Shaping a nanobody against Na(+)-translocating NADH-quinone reductase subunit B

The target, Na(+)-translocating NADH-quinone reductase subunit B, as modeled here: MDIKELKHFVQEKDNFEIRVISHAGSRLYRVDVEDVEGQHHPLTRGGKPMLFRALDDVYAELKRAGVHRAYLVQWVAHDEAIGREPNYQSPLTSRMPLVF

The starting nanobody: QWQLVESGGGLVQAGGSLRLSCTASGFIFSLLVMGWYRQTAGNEREWVAAIQNNGRTNYADSVKGRFTISRDNAKNTVYLQMNSLKPEDTAVYYCAAFPTRPQPGDPFHFYWGQGTPVTVSS

Modelled complex:
């Protein structure tokens, strides 16, 4: 979804999660929205996932949609670097609630 | 290299207080989000509190009003002041850190301390 869609989604829905996902391999942040059905929707611009180099830039973008809370989540790239299949016992095991 | 070291855990009576410390080395501390987690045997780690690089704090509902997270960037240290302790606060407490702006050559993942055990007796 793009930022306009996220703004409408947040205004109309009250049971969802916003995740700021850090990718250690790419050294970038991405934003994911999990809806009430458990479906994941990346934050996009022009049909492509938005990529952020700093957490403050993520906050600035999310605030434009009226989002002031998110979970910081790490996607562990360690297993990718050593050639092991991703074993995300929980890709959300390192969740940090943030308020901004 | 990069290290987080917790201290200040121990045995305390219910209603008592403890102050946990976590000292970071190998980081640009002012660029870190810092947090405290706790874990009891057989359970997932539970988030307790976070403090961002700008000093904004947030707390789990179970500890609001009793626990205070703070940071001292000059000492590369985050603190958890735990007041009005209850037996259900018994856990191993872990310091966590995350870089807000990765620098070239920095790993870009959550960092964890080894934990400091806290026991609250009734």
């Amino acid at each position: 979804m793009d930022i306009k869609e996220l703004k409408h989604f947040v205004q109309e829905k009250d049971n969802f999660e916003i995740r700021v996902i850090s990718h250690a391999g790419s050294r970038l942040y991405r934003v994911d929205v999990e809806d009430v059905e458990g479906q994941h929707h990346p934050l996009t611009r022009g049909g492509k996932p938005m990529l952020f180099r700093a957490l403050d830039d993520v906050y600035a973008e999310l605030k434009r949609a009226g989002v002031h809370r998110a979970y910081l989540v790490q996607w562990v790239a360690h297993d990718e670097a050593i050639g092991r299949e991703p074993n995300y016992q929980s890709p959300l095991t390192s969740r940090m609630p943030l308020v901004f | 290299q990069w290290q987080l070291v917790e201290s200040g855990g121990g045995l305390v009576q219910a209603g008592g207080s403890l102050r946990l410390s976590c000292t970071a080395s190998g980081f640009i501390f002012s660029l870190l989000v810092m947090g405290w987690y706790r874990q009891t045997a057989g359970n997932e780690r539970e988030w307790v509190a976070a403090i961002q690089n700008n000093g904004r704090t947030n707390y789990a509902d179970s500890v609001k009003g009793r626990f205070t997270i703070s940071r001292d960037n000059a000492k590369n240290t985050v603190y958890l002041q735990m007041n009005s302790l209850k037996p259900e606060d018994t856990a191993v407490y872990y310091c966590a850190a995350f870089p807000t702006r990765p620098q070239p050559g920095d790993p870009f993942h959550f960092y964890w301390g080894q934990g400091t055990p806290v026991t609250v007796s009734s």

The site includes the target's strand residues Ser22, Arg27, Tyr29, Leu72 and Gln74, a helix bearing Leu55 and Tyr59, and a largely nonpolar stretch from Ser94 to Phe100. The binder's CDR3 loop covers the strands and reaches the helix, while its CDR1, CDR2 and framework lie mainly along that stretch. Numbering runs sequentially along each chain, with no antibody scheme. The structures are computed, so every effect on binding is a prediction rather than a measurement.

Is Phe110→Leu a gain, a loss or a wash? A large predicted loss. In the starting design, this CDR3 ring rests against the target's Leu72, Gln74, Ser94 and Met96, and its backbone hydrogen-bonds to Gln74. Branched leucine may fit that surface less well than a flat ring, but the candidate cannot be placed reliably on the target, so its contacts are unknown. The start remains the best design so far.

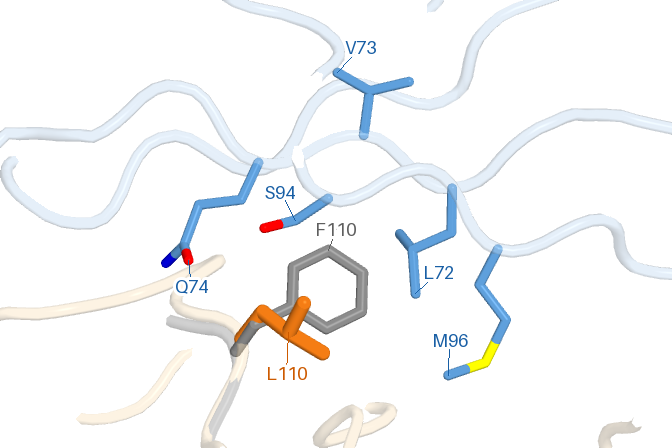
Phe110→Leu laid onto the earlier pose, with the old side chain gray, the new one orange, and target Leu72, Gln74, Ser94 and Met96 blue. These views use one predicted model apiece and draw its polar contacts as dashes; a bond that most other predictions lack is treated as absent in the text.

Would Phe98→Tyr + Gln103→Glu tighten or loosen the grip on the target? Loosen it, by prediction. In CDR3, Phe98 lies against the target's Ser22, Tyr29 and Leu72, while the Gln103 backbone hydrogen-bonds to target Arg27. An added hydroxyl might be awkward to bury, but without a trustworthy structure or separate trials, neither mutation can be blamed.

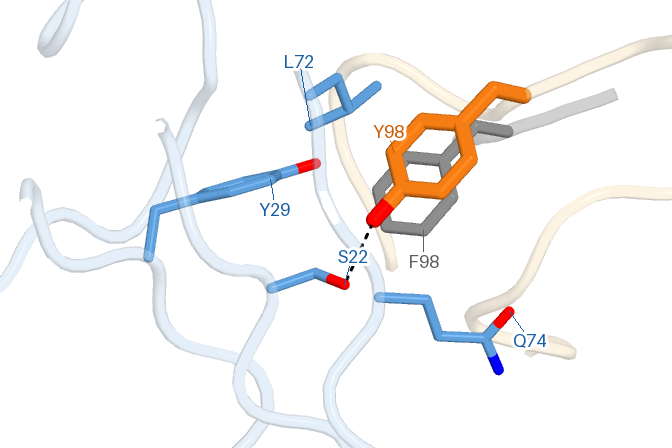
Phe98→Tyr beside target Ser22, Tyr29, Leu72 and Gln74.

Does Gln103→Arg + Phe108→Gly weaken binding? Yes, it is predicted to. The binder's Phe108 spreads over target Ser22, His23, Ala24, Arg27 and Tyr29. Glycine removes that side chain and makes CDR3 more flexible, while arginine brings positive charge near target Arg27. Either could hurt, and the modeled complex is too uncertain to say which does.

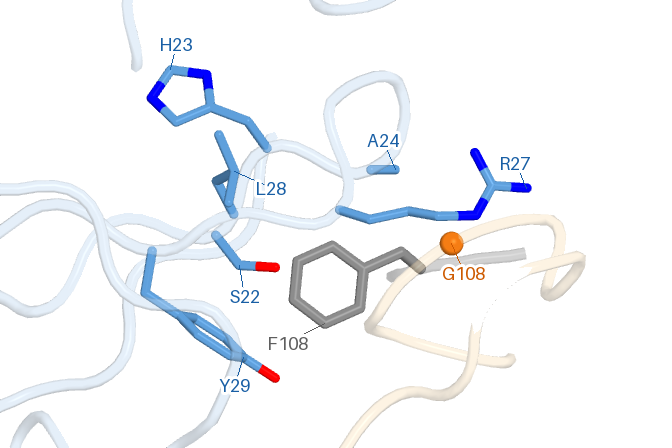
Phe108→Gly beside target Ser22, His23, Ala24, Arg27 and Tyr29.

A quick check on Pro102→Asp + His109→Arg: gain, loss or wash? A predicted gain, and this candidate becomes the best design so far. Where proline in CDR3 simply leans on target Arg27, negatively charged aspartate forms a salt bridge with it. The binder's Arg109 touches target Gln74 as histidine did. The salt bridge is the likeliest benefit, though it is not isolated, and the gain comes despite binder Gln103 losing its bond to Arg27 and Phe108 leaving target His23.

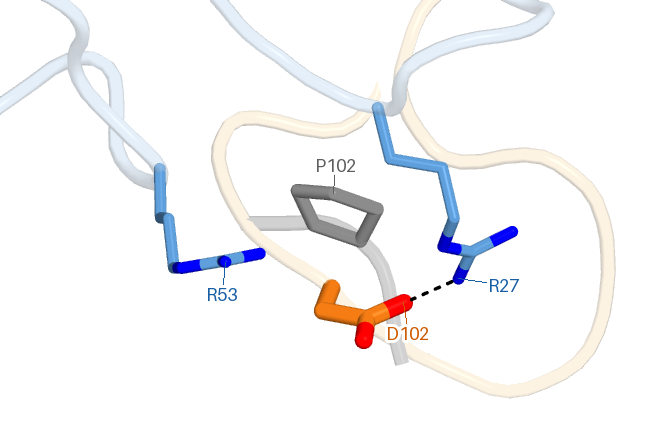
Pro102→Asp beside target Arg27 and Arg53.

Would Asn53→Thr + Asn58→Leu make the hold firmer or looser? Looser, in the prediction. In CDR2, Asn53 only grazes target Asp56, and threonine finds no lasting partner. Leucine lies along the target's Pro97, Leu98 and Val99 but cannot reproduce Asn58's hydrogen bond to the Pro97 backbone. The binder's Gln52 also leaves target Tyr59, and its Arg56 leaves target Phe100. The added nonpolar contact apparently fails to repay these losses.

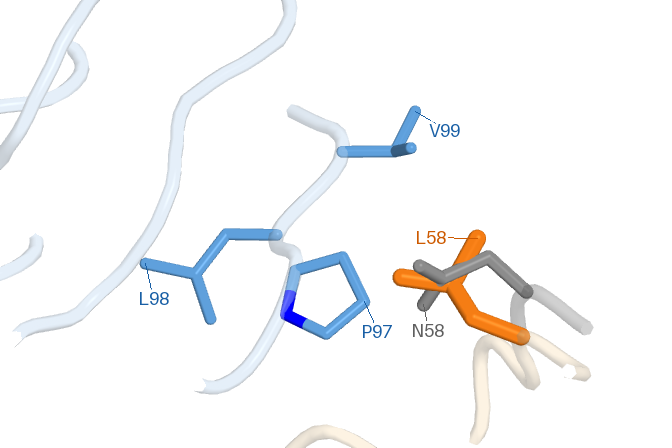
Asn58→Leu beside target Pro97, Leu98 and Val99.

Is binding weaker with Asn58→Met + Thr100→Leu? Yes, computed binding falls. Methionine likewise trades the hydrogen bond to target Pro97 for nonpolar contact. In CDR3, Thr100 sits against target Leu55 and bonds to it backbone to backbone, whereas leucine hardly reaches it. The binder's Asp102 salt bridge disappears too, along with some CDR2 packing, suggesting that the disturbance spreads beyond the mutated positions.

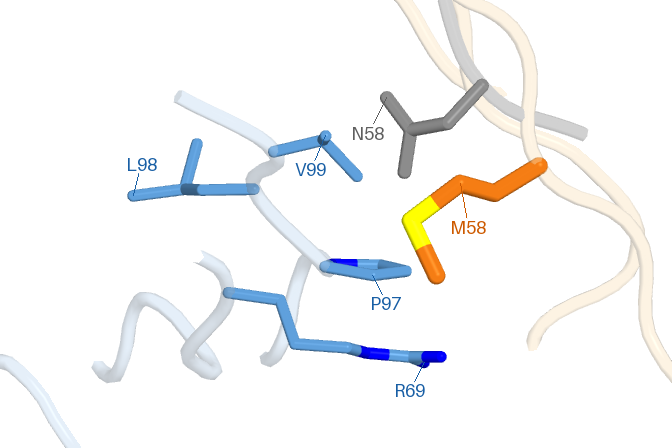
Asn58→Met beside target Arg69, Pro97, Leu98 and Val99.

Does Asp102→Gly + Phe110→Tyr come out ahead, behind or level? Probably behind in predicted binding. Tyrosine keeps the ring's contacts and adds hydrogen bonds to the backbone of target Leu72 and Ser94. Glycine, however, gives up the salt bridge and only brushes target Arg27 and Arg53. The lost charge pairing may outweigh whatever the hydroxyl offers, and neither mutation is kept.

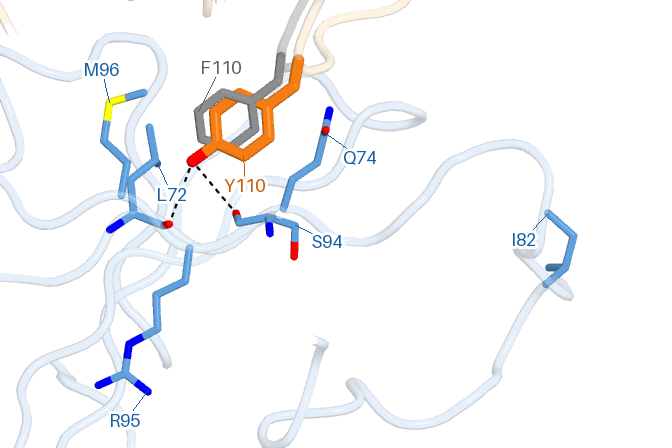
Phe110→Tyr beside target Leu72, Gln74, Ser94 and Met96.

Would Arg56→Asn + Arg109→Lys tighten or loosen the grip? Likely neither, as predicted binding is about the same. The binder's Arg56 rests on target Phe100 and its Arg109 on target Gln74, and the shorter replacements only skim those partners. Meanwhile, binder Gln103 regains its backbone bond to target Arg27. Neither arginine seems essential, but both stay in the best design so far.

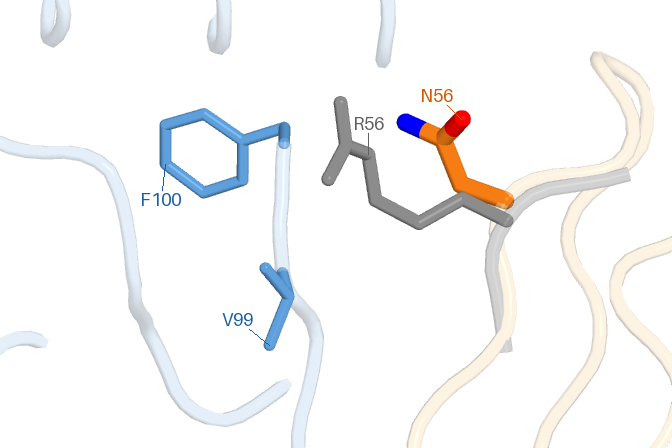
Arg56→Asn beside target Val99 and Phe100.

Does Asn58→Tyr + Arg109→Gln weaken binding? Yes, the predicted drop is large. No dependable arrangement emerges to show what replaces Asn58's bond to target Pro97 or Arg109's contact with target Gln74. Since histidine and lysine both appear workable at binder position 109, suspicion falls on the bulky tyrosine, although this pair cannot prove it.

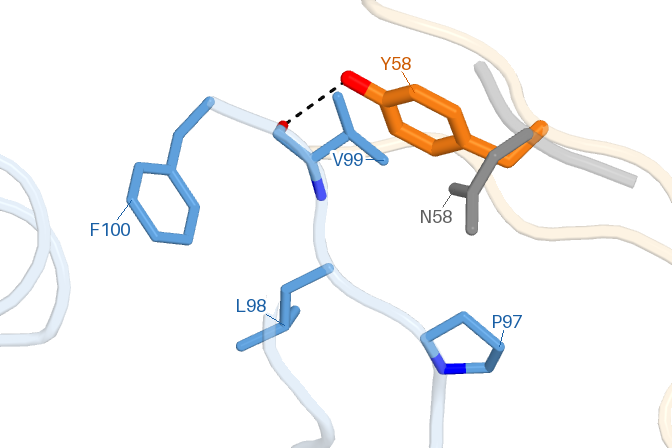
Asn58→Tyr beside target Pro97, Leu98, Val99 and Phe100.

A quick check on Phe110→Asn: gain, loss or wash? A predicted wash, so phenylalanine stays. Asparagine touches target Gln74 but loses the backbone bond to it and the contacts with Leu72 and Met96. Other binder residues adjust: Phe98 moves from target Ser22 and Tyr29 to Met96, Tyr37 meets target Ser94, and Phe108 regains target His23. This may compensate, though the contacts do not explain why leucine fares so much worse in the starting design.

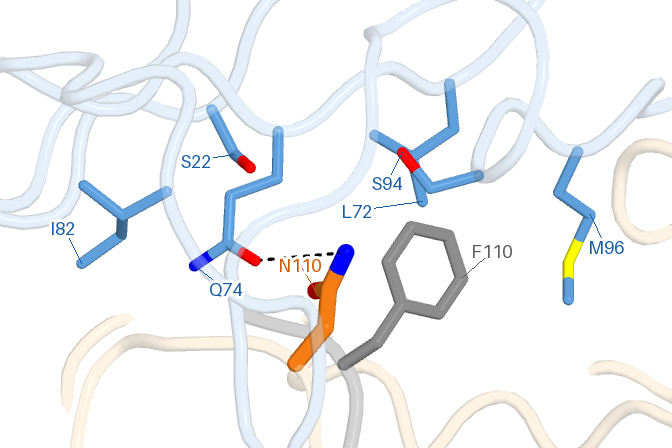
Phe110→Asn beside target Leu72, Gln74, Ser94 and Met96.

Would Thr100→Trp strengthen or slacken the hold? Slacken it, the prediction says. Tryptophan touches the target's Leu55 and Asp56, but the backbone hydrogen bond to Leu55 is gone. The binder's Gln52 also loses target Tyr59, and its Arg56 loses target Phe100. The large ring plausibly pushes CDR3 off the helix, which is how a side chain can cost a bond that only backbone atoms make.

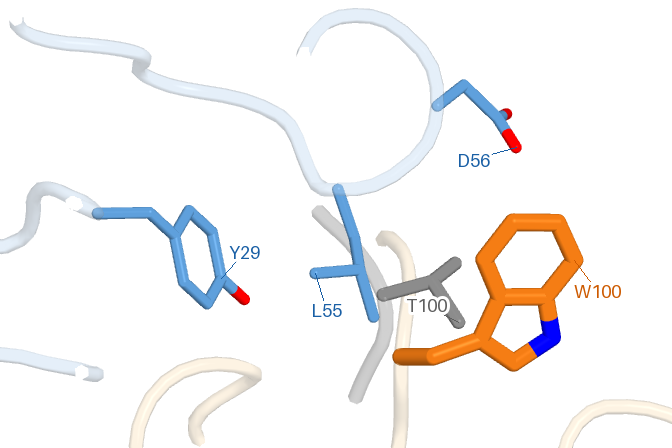
Thr100→Trp beside target Tyr29, Leu55 and Asp56.

Does binding suffer with Gln52→Met + Gln103→Asp? Yes, it is expected to. In CDR2, Gln52 hydrogen-bonds to target Tyr59 and the Val99 backbone. Methionine instead settles against target Leu98 and Val99, leaving Tyr59, and binder Asn58 loses its bond to target Pro97. Binder position 103 merely goes from a faint touch on target Arg27 to nothing steady, so the CDR2 changes seem the likelier cause.

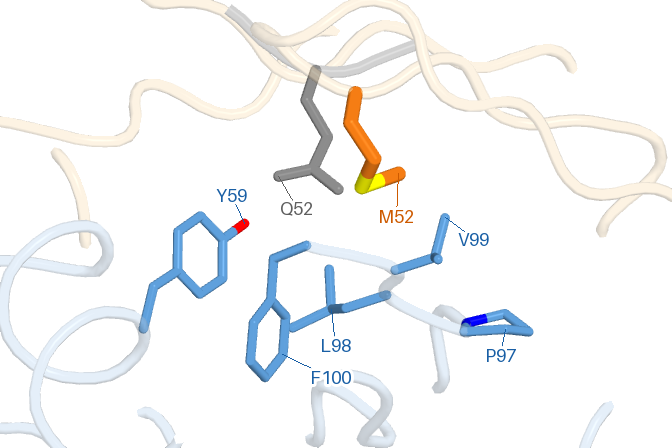
Gln52→Met beside target Tyr59, Pro97, Leu98 and Val99.

Is Phe108→Pro a gain, a loss or a wash? A wash in modeled binding, and it is not carried forward. Proline retains the backbone bond to target Ser22 and the contacts with Arg27 and Tyr29, giving up Ala24 and Leu28. A large ring therefore seems unnecessary at this CDR3 position.

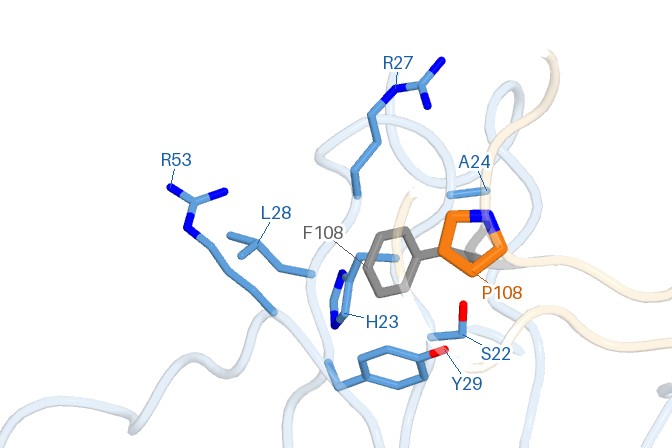
Phe108→Pro beside target Ser22, Ala24, Arg27, Leu28 and Tyr29.

Would Phe108→Met + Phe110→Val tighten or loosen the grip? Loosen it greatly, by prediction. CDR3 loses the ring by target Arg27 and Tyr29 together with the ring by target Leu72, Gln74 and Met96, and the candidate has no convincing placement. Each ring has been replaced alone without evident cost, so the trouble may lie in these particular replacements or in changing both together.

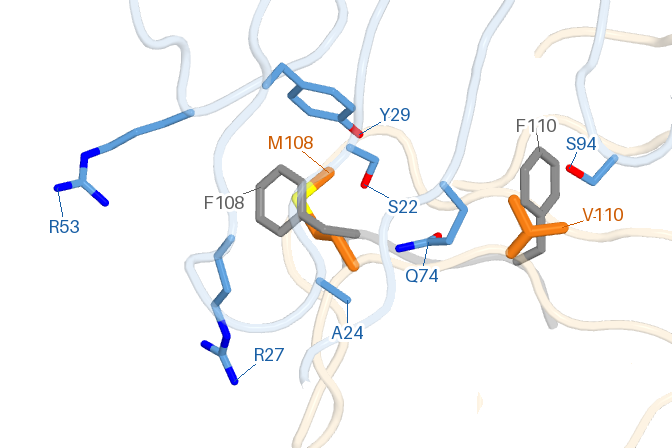
Phe108→Met + Phe110→Val beside target Ser22, Arg27, Tyr29, Gln74 and Ser94.

Does Ala50→Val + Phe108→Trp weaken binding? Yes, sharply, according to the prediction. The small Ala50 in CDR2 meets target Met96, while binder Phe108 fits against target Ala24, Arg27, Leu28 and Tyr29. Both mutations add bulk where the proteins already touch. Crowding is a reasonable guess, but there is no reliable structure to confirm it.

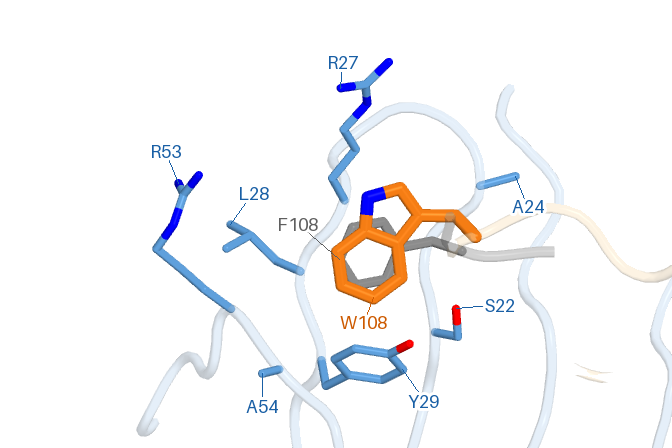
Phe108→Trp beside target Ser22, Ala24, Arg27, Leu28 and Tyr29.

Does Asp106→Trp come out ahead, behind or level? Ahead in predicted binding, and it joins the best design so far. Aspartate scarcely meets target Arg27, and tryptophan has no consistent target contact at all. The difference appears at binder Asp102, which gains a salt bridge and a backbone-to-backbone hydrogen bond with target Arg53. The effect is presumably indirect, through a change in the shape or charge of CDR3.

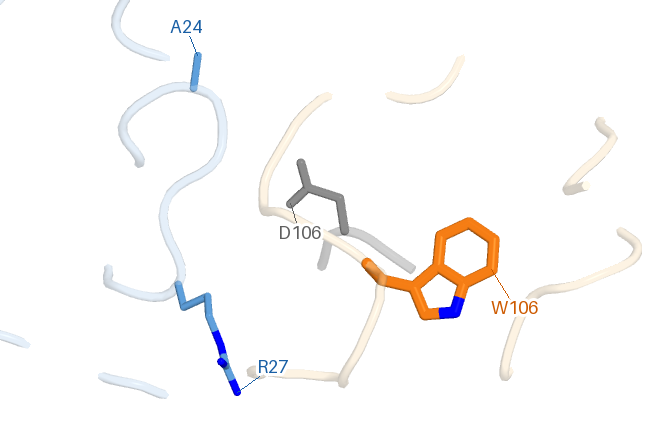
Asp106→Trp with target Ala24 and Arg27.

Would Gln52→Tyr + Phe110→Met make the hold firmer or looser? Far looser, as computed. The binder gives up the amide that bonds to target Tyr59 and Val99, along with the ring that covers target Leu72, Gln74 and Ser94 through Met96. The new side chains cannot be located with any certainty, so their shares of the loss remain unknown.

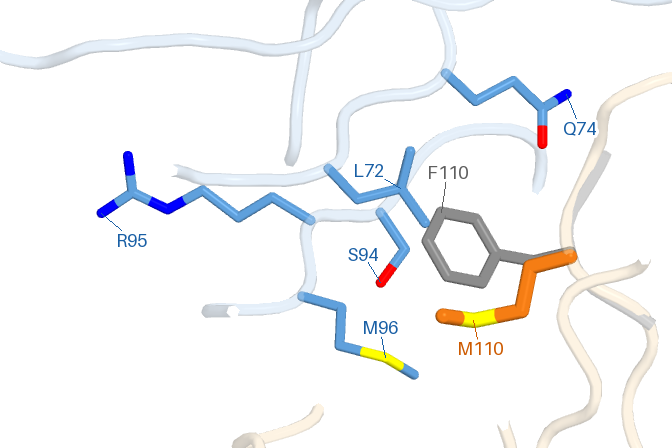
Phe110→Met laid onto the earlier pose, beside target Leu72, Gln74, Ser94, Arg95 and Met96.

Does Gln52→Ile + Phe108→Leu weaken binding? No, it is predicted to strengthen it, giving a new best design so far. Isoleucine forgoes glutamine's hydrogen bonds but nestles among the target's Tyr59, Leu98 and Phe100, and neighboring binder Asn53 gains a hydrogen bond to target Asp56. Leucine keeps contact with target Arg27, Leu28 and Tyr29, its backbone bonding to Ser22 in place of Gly25 and Ser26. Isoleucine may suit its nonpolar surroundings because, unlike methionine, it stays against Tyr59, but neither mutation can take sole credit.

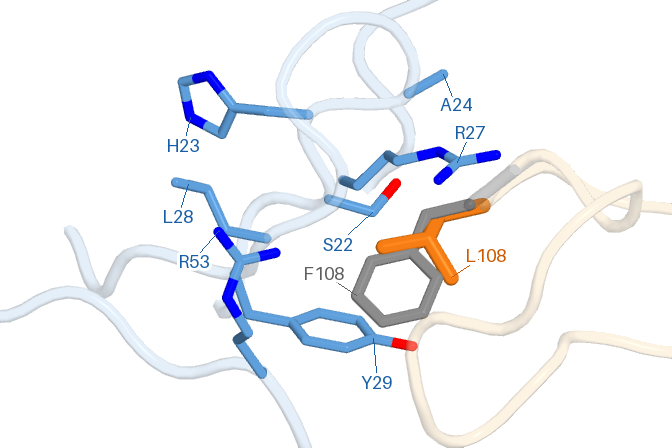
Phe108→Leu beside target Ser22, Arg27, Leu28 and Tyr29.

A quick check on Ile52→Glu: gain, loss or wash? A large predicted loss, so isoleucine stays. Glutamate touches and hydrogen-bonds to target Tyr59 but abandons Leu98 and Phe100. The binder's Asn53 and Asn58 lose their bonds to target Asp56 and Pro97, and its Tyr37 leaves target Met96. New contacts from binder Arg56, Arg101 and Leu108 do not make up the difference. Placing a charge among nonpolar side chains probably costs more than the hydrogen bond returns.

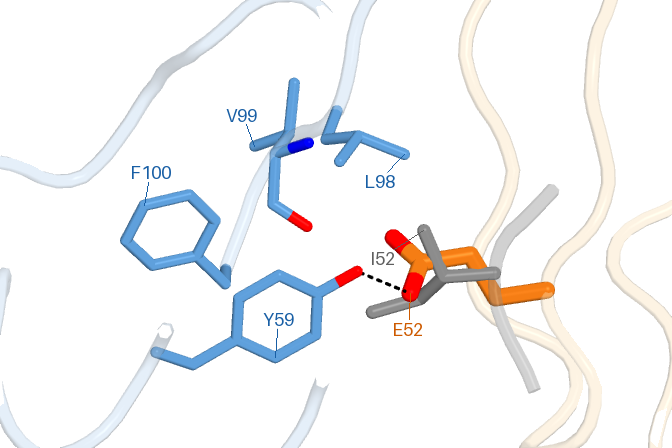
Ile52→Glu beside target Tyr59, Leu98, Val99 and Phe100.

The best design overall carries Gln52→Ile + Pro102→Asp + Asp106→Trp + Phe108→Leu + His109→Arg. Its interface is modeled with confidence, and it is predicted to bind far better than the start.

Its sequence: QWQLVESGGGLVQAGGSLRLSCTASGFIFSLLVMGWYRQTAGNEREWVAAIINNGRTNYADSVKGRFTISRDNAKNTVYLQMNSLKPEDTAVYYCAAFPTRDQPGWPLRFYWGQGTPVTVSS

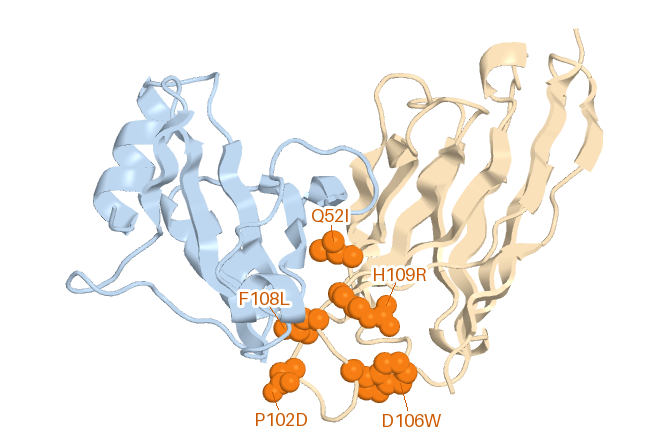
The whole final complex, with the target pale blue, the binder pale orange, and side chains that differ from the start as orange spheres.

In the binder's CDR3, the predictions favor aspartate at 102, facing the target's basic Arg27 and Arg53, with tryptophan preferred over aspartate at 106, apparently for indirect support. They favor keeping Phe98 against target Tyr29 and Leu72, and the compact Thr100 with its backbone bond to target Leu55. Position 108 accepts nonpolar leucine, phenylalanine or proline beside target Arg27 and Tyr29. At 110, phenylalanine is the best-supported choice against target Gln74 and Met96, although asparagine is tolerated.

In CDR2, the predictions favor isoleucine at 52 among the target's Tyr59, Leu98 and Phe100, asparagine at 58 to bond with the target's Pro97 backbone, and a small Ala50 beside target Met96. The framework's Tyr37 and Trp47 meet the same stretch but are never varied.

The clearest things to avoid in the binder are a negative charge at 52, tryptophan at 100 and leucine at 110. Larger replacements for Asn58, and glycine, methionine or tryptophan at 108, also fare poorly, though only paired mutations test them. Across these predictions, extra bulk is a poor trade when it costs a hydrogen bond to the backbone of target Leu55 or Pro97.